Scientist: The target is a (2Fe-2S) ferredoxin from Mycobacteriaceae: MTDPQAPGSGAAVTEPGEAQGTITIKLDGQTASVSTRPGETLLESARRAGMGPPFSCEAGNCGTCMALVTDGAATMRVNDALTEDEVADGYVLTCQAVPDTTSVSVTYDD

The starting minibinder is: QNYIKFYKILIKFLKKLKLPKYAKQIKGEAKFAKQPPSPSHKRRLERAKKRFERMFKKNVKDPKKAELAINLLKQVFNSMIEEIRRRLRR

The predicted pose of the binder on its target:
Amino acid sequence: MTDPQAPGSGAAVTEPGEAQGTITIKLDGQTASVSTRPGETLLESARRAGMGPPFSCEAGNCGTCMALVTDGAATMRVNDALTEDEVADGYVLTCQAVPDTTSVSVTYDD
Amino acid sequence: QNYIKFYKILIKFLKKLKLPKYAKQIKGEAKFAKQPPSPSHKRRLERAKKRFERMFKKNVKDPKKAELAINLLKQVFNSMIEEIRRRLRR
């Protein structure tokens, strides 16, 4: 008499949404935070926070929107402006950068 | 305006050096410089000037052409920064 093995792995359902994240932005000595939105760039988050961030091209080919990531990480969709050294130092083009981590902090004031 | 002539010369020179991405970046800074000034606005343009100096030294192989580009850059950015400084004072 042999007991059948039940399939013992409950498949963990992956969570259907991303965890809610926070973007913290420093500009002109002011700091504000907003929750993340899927696909929103750091520049768009700064605008939604009411901060008036610097921009020009919004296409990844100028450096006007660059800011220093001080916490967390973000990935640029396009980078035709920053050097590898600048990216290694933590700079991103905020018009192209989308958060990789739950929390991201950037400063325009460095 | 005297710096506008230097600006146009710098943009053409960078394109001739096959550095059109720096020309685009400098155009962006010039557009930003026209916005109402703030303390970070001046600091950003000062940082941008130093950034472009480093990039010209690194990426323009002929030292005489690098020096010319840096001198044009200084004419343009120093004028923009001084105008912002003047407007912040009122």

Colleague: All structures and binding changes here are computed predictions, not measurements.

Scientist: What does E29M/R47P do to the binder?

Colleague: Predicted binding is reduced. Binder E29 originally rests against target T64, and R47 forms a salt bridge with target D110. The mutant cannot be placed reliably, but proline removes that charge and may also disrupt helix 3.

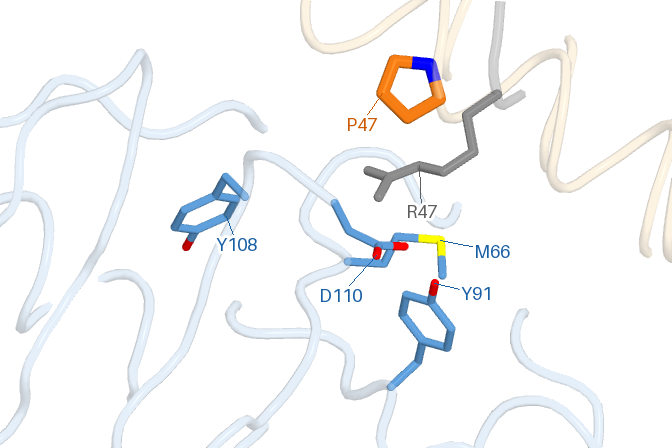
R47P near target Y108 and D110, with the old side chain gray, the new one orange and target residues blue. Each close-up shows one of several predicted models, with close polar atoms joined by dashes; the text follows the consensus of the predictions, so the two can differ.

Scientist: How about K24F/S40Y/R44Y?

Colleague: That is computed to be unfavorable. In the starting binder, K24 touches target N61, S40 hydrogen-bonds to target D28, and R44 bonds to the backbone of target T64. Bulky rings may fit these polar sites poorly, though the mutant's position is too uncertain to tell.

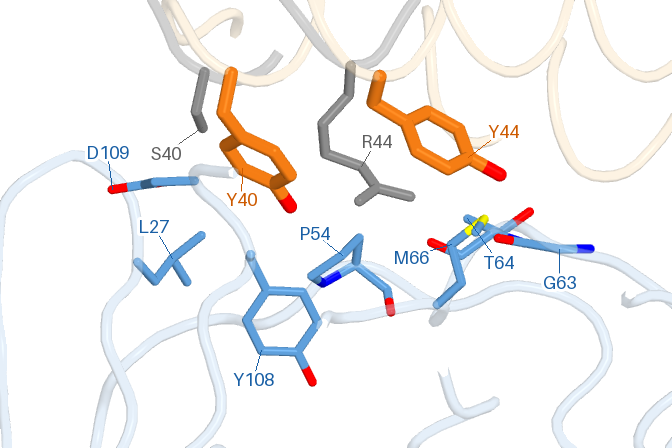
R44Y and S40Y, with target L27, P54, T64 and Y108.

Scientist: And K24L/R43E/R44P?

Colleague: A predicted loss, with no dependable placement. Proline cannot reproduce R44's contacts with target P54 and T64. Binder R43 lies at the edge of target D109, where glutamate could be repelled, and L24 changes the residue facing target N61.

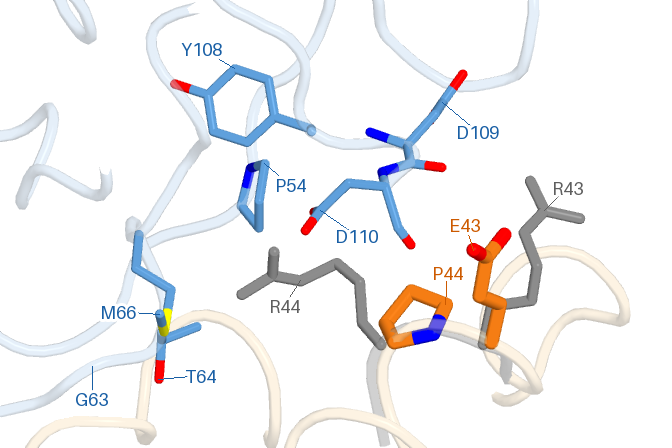
R44P and R43E overlaid on the earlier pose, near target P54, T64 and D109.

Scientist: What comes of Q25I/R44M/R51G?

Colleague: Predicted binding falls, and the new contacts are uncertain. Binder Q25 and R51 both hydrogen-bond to the backbone of target A81, R51 pairs with target E86, and R44 bonds to target T64. None of the replacement side chains can donate such bonds, which plausibly explains the loss.

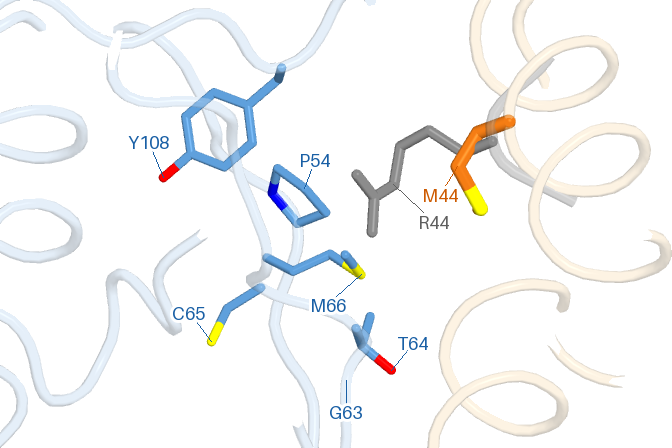
R44M overlaid on the earlier pose, near target P54, T64 and M66.

Scientist: What about Q35T/R44Q/R47I?

Colleague: It is computed to be unfavorable, so the starting design remains the incumbent. Binder Q35 only grazes target F55, whereas the arginines engage target T64 and D110. Losing their reach and charge seems the likelier cause, but there is no trustworthy pose to check.

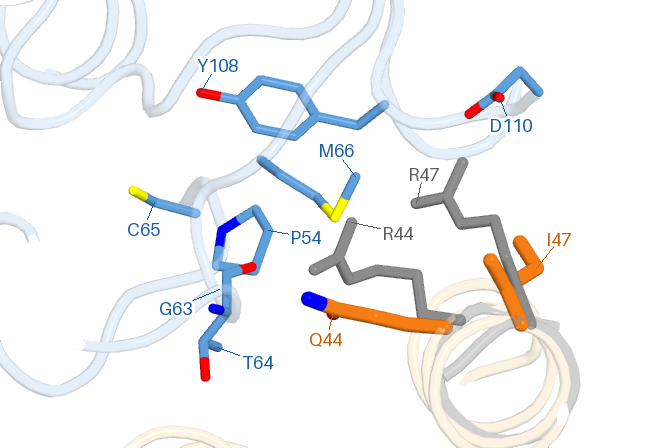
R44Q and R47I overlaid on the earlier pose, near target T64, Y108 and D110.

Scientist: How does K24T/F32Y/S40T fare?

Colleague: Predicted binding is improved, and this becomes the incumbent. Binder T24 still meets target N61, and Y32 still lies against target P54 and T64. T40 keeps the bonds to target D28 and adds contact with target L27, perhaps through its extra methyl group. Binder R44 also gains a bond to the backbone of target Y108. No single mutation can take the credit.

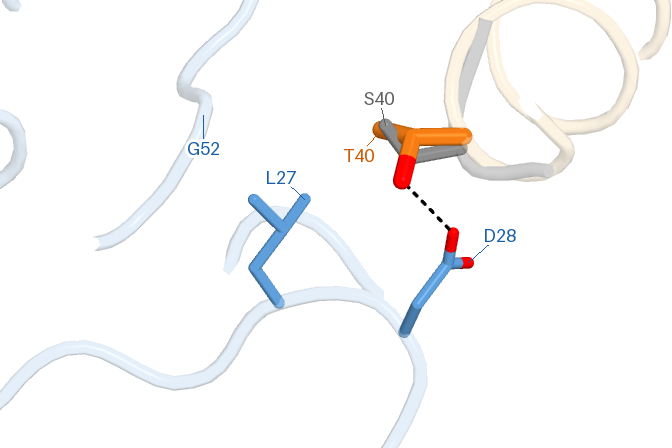
S40T beside target L27 and D28, with the old binder overlaid on the new pose.

Scientist: What happens with K31E/R47K?

Colleague: A predicted gain, and both are carried forward. Binder position 31 only brushes target S56 either way. K47 keeps the salt bridge to target D110 and bonds to that residue's backbone, where the incumbent's R47 reached the backbone of target Y108. The shorter lysine may suit this spot, although binder G28 and E29 lose bonds to target S56 and T64.

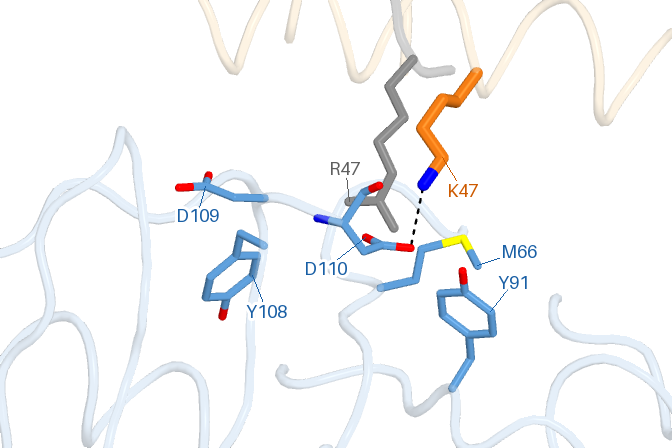
R47K, with target Y108, D109 and D110.

Scientist: And T24K/T40S?

Colleague: Predicted binding is greatly reduced. Binder K24 still touches target N61, but S40 loses contact with target L27 and bonds to target D109 and the D28 backbone. Binder R44 also lets go of target Y108. At least one threonine appears important, and the contacts point toward T40.

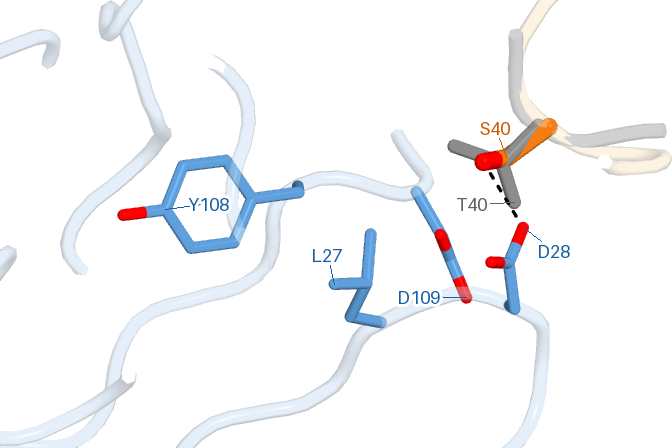
T40S, with target L27, D28 and D109.

Scientist: What does E29Q/Y32F give?

Colleague: A predicted loss. Binder position 29 stays marginal near target T64, and F32 covers target P54 and T64 as tyrosine does. The tyrosine hydroxyl may matter, but the contacts do not explain the result.

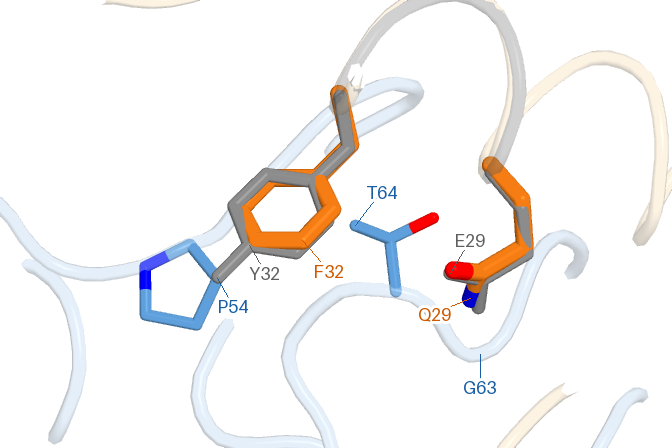
Y32F and E29Q, with target P54, G63 and T64.

Scientist: How about N2R/E29Q/A69L?

Colleague: It is computed to be favorable and becomes the incumbent. Binder positions 2 and 69, in helices 1 and 4, have no lasting target contact before or after, and Q29 just skims target T64. The contacts offer no explanation, though Q29's presence here makes Y32F the likelier culprit in the previous mutant.

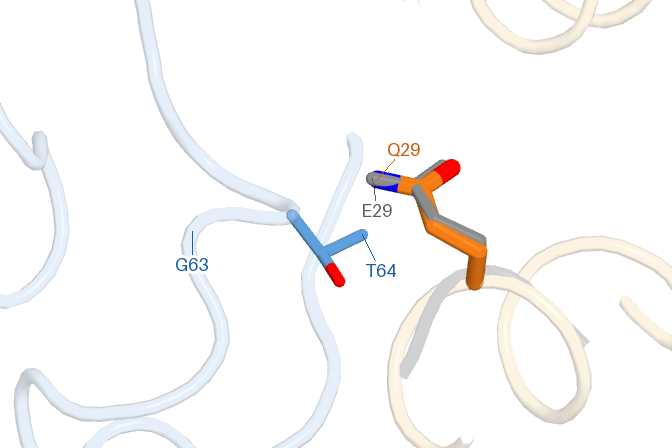
E29Q, with target G63 and T64.

Scientist: What about Q35L/P39G/R51Q?

Colleague: A large predicted loss, with no reliable pose. In the incumbent, binder Q35 bonds to the backbone of target F55, which leucine's side chain cannot do. Q51 cannot keep the salt bridge to target E86, and glycine at 39, near target D28, may loosen the start of helix 3.

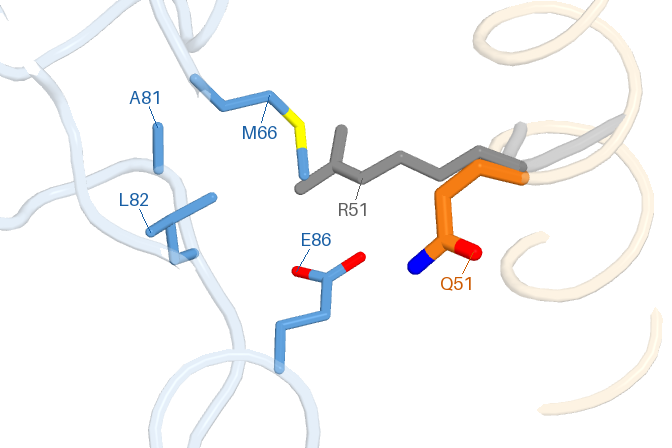
R51Q overlaid on the earlier pose, near target M66, A81 and E86.

Scientist: And G28I/S38T/R44F?

Colleague: Predicted binding drops sharply. Binder I28 presses against target S56, C57, N61 and C62, replacing glycine's backbone bond to target T64, while T38 loses serine's bond to target D28. F44 touches target L27, P54 and Y108 but gives up arginine's bonds to the backbone of target T64, M66 and Y108. Added nonpolar contact apparently cannot make up for these losses.

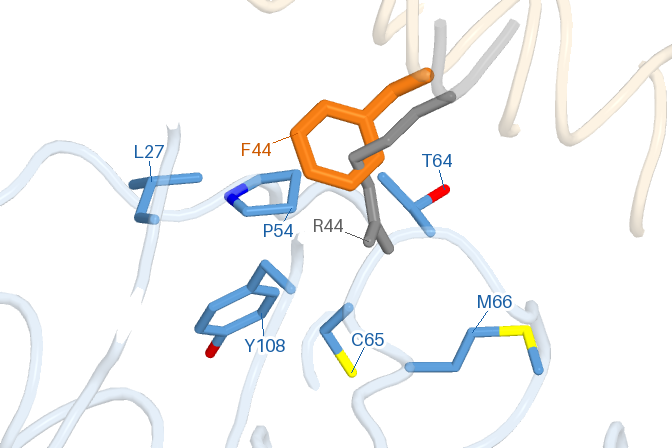
R44F, with target L27, P54, T64, M66 and Y108.

Scientist: How does G28S/K47R compare?

Colleague: It is computed to be strongly unfavorable. Binder S28 bonds to target S56 and T64 and touches C62, yet binder Q25 loses its packing against target A81. R47 keeps the salt bridge to target D110 without lysine's backbone bond. Even a small side chain at 28 may disturb how helix 2 sits, though the two effects cannot be separated.

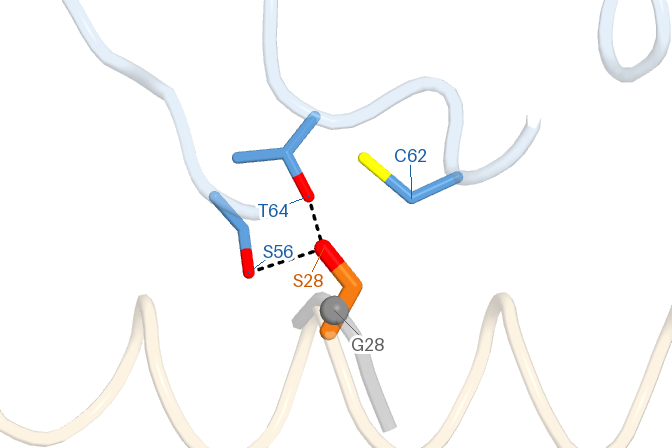
G28S, with target S56, C62 and T64.

Scientist: What comes of K21F/Q25L/K47L?

Colleague: Predicted binding is reduced. Binder position 21 goes from grazing target D80 to resting on target A81, and L25 keeps glutamine's contact with target C62 and A81. L47, however, loses target D110 and merely brushes Y108, while binder S38 and T40 give up bonds to target D28. The missing salt bridge may outweigh the new packing.

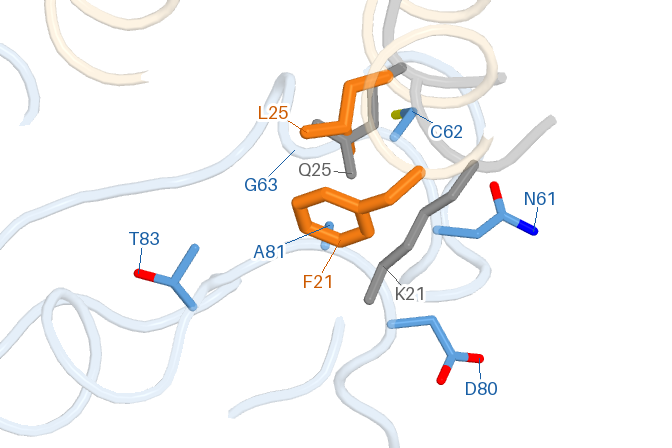
Q25L and K21F, with target C62, D80 and A81.

Scientist: And Y32R/Q35M?

Colleague: The predicted loss is large. Binder R32 keeps target T64 but leaves P54, and M35 loses the bond to target F55. T40 also loosens its hold on target D28, although R44 gains a salt bridge to target D110. A flat ring probably suits the target's proline better than a flexible, charged chain.

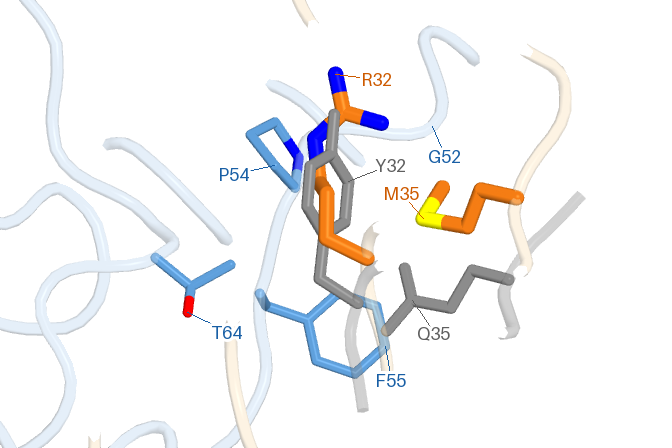
Y32R and Q35M, with target P54, F55 and T64.

Scientist: What does Q35R/S38V/R44K do?

Colleague: Predicted binding is much reduced, and the mutant's placement is uncertain. The original residues bond to target F55, to D28, and to the T64, M66 and Y108 backbone, respectively. Valine lacks serine's hydroxyl, and lysine, despite its charge, probably cannot span those backbone groups as arginine's broad tip does.

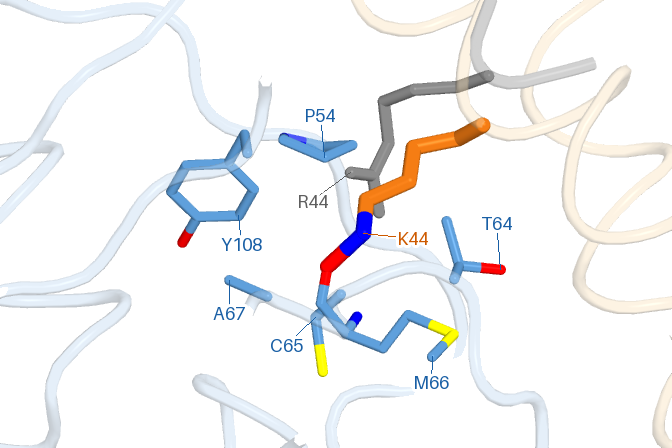
R44K, with target P54, T64, M66 and Y108.

Scientist: How about G28S/E31F/K47I?

Colleague: That is computed to be very unfavorable, leaving no dependable pose. Isoleucine removes the charge facing target D110. Serine adds bulk where the binder backbone meets target T64, and phenylalanine puts a ring near target S56. Any of these could contribute.

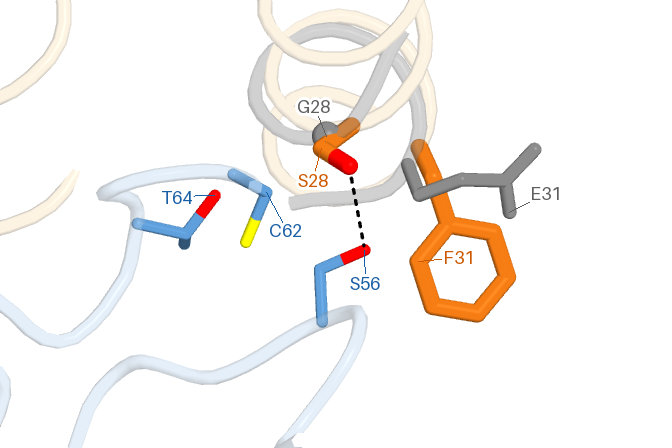
G28S and E31F, with target S56, C62 and T64.

Scientist: What happens with Y22F/P39E/S79D?

Colleague: Predicted binding is improved, making this the incumbent. None of the new residues steadily touches the target, and of the old ones only P39 grazed target D28. Elsewhere, binder G28 switches its backbone bond from target T64 to S56, Q29 bonds to target T64, and Q35 settles against target F55, while S38 and the T40 backbone lose bonds to target D28. The benefit looks indirect, and its cause is unclear.

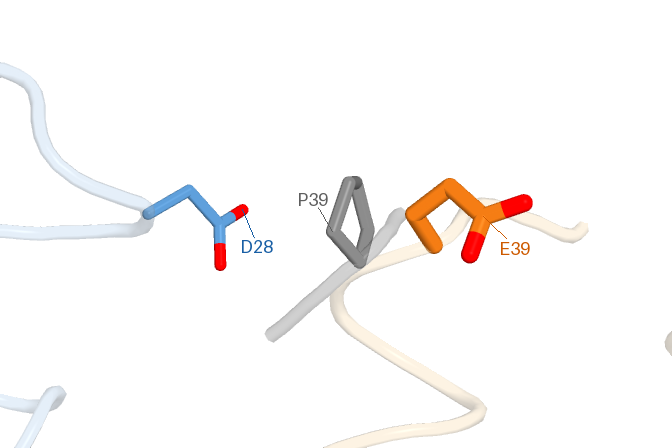
P39E, with target D28.

Scientist: And K21L/Q25E/K58H?

Colleague: A large predicted loss. The binder shifts, with L21 meeting target N61 and E25 leaving target A81 to bond to the backbone of target G63 and T64. H58 loses lysine's salt bridge to target D85, while binder T24 loses contact with target N61 and Y32 with target T64. The new bonds seem not to compensate for the displacement.

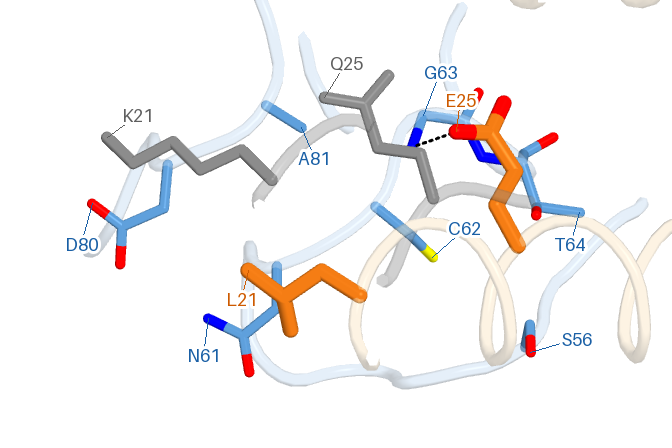
Q25E and K21L, with target N61, G63, T64 and A81.

Scientist: Which design is best overall?

Colleague: The incumbent, carrying N2R/Y22F/K24T/E29Q/K31E/F32Y/P39E/S40T/R47K/A69L/S79D. Its predicted binding is far better than the starting design's, and its interface is confidently modelled. Its sequence is: QRYIKFYKILIKFLKKLKLPKFATQIKGQAEYAKQPPSETHKRRLEKAKKRFERMFKKNVKDPKKAELLINLLKQVFNDMIEEIRRRLRR

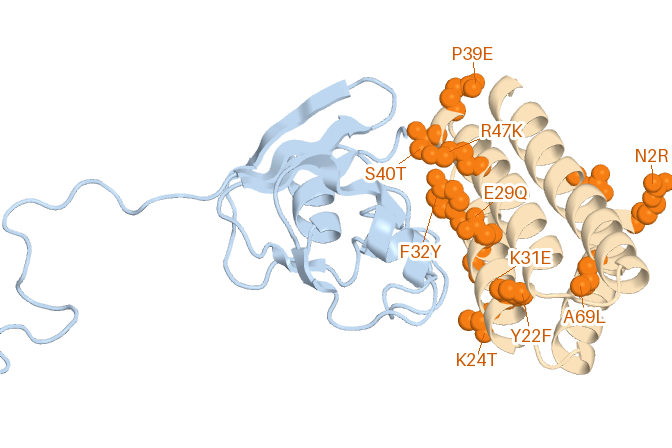
The final complex, with the target pale blue, the binder pale orange and side chains that differ from the start as orange spheres.

Scientist: So what does this target want from a binder?

Colleague: The predictions favor positive charges along helix 3 facing the target's acids: binder R43, K47, R51 and K58 pair with target D28, D110, E86 and D85, respectively. They also favor arginine at 44, bonding to the backbone of target T64, M66 and Y108, and threonine at 40 beside target D28.

On helix 2 and the following loop, they favor a close fit: threonine at 24 against target N61, glycine at 28, tyrosine at 32 over target P54, and glutamines at 25 and 35 bonding to the backbone of target A81 and F55.

They disfavor replacing R44 or R51, adding a side chain at 28, putting proline within helix 3 at 44 or 47, and trading salt bridges or hydrogen bonds for nonpolar bulk. Because the mutations came in groups, each preference for a single position remains an inference.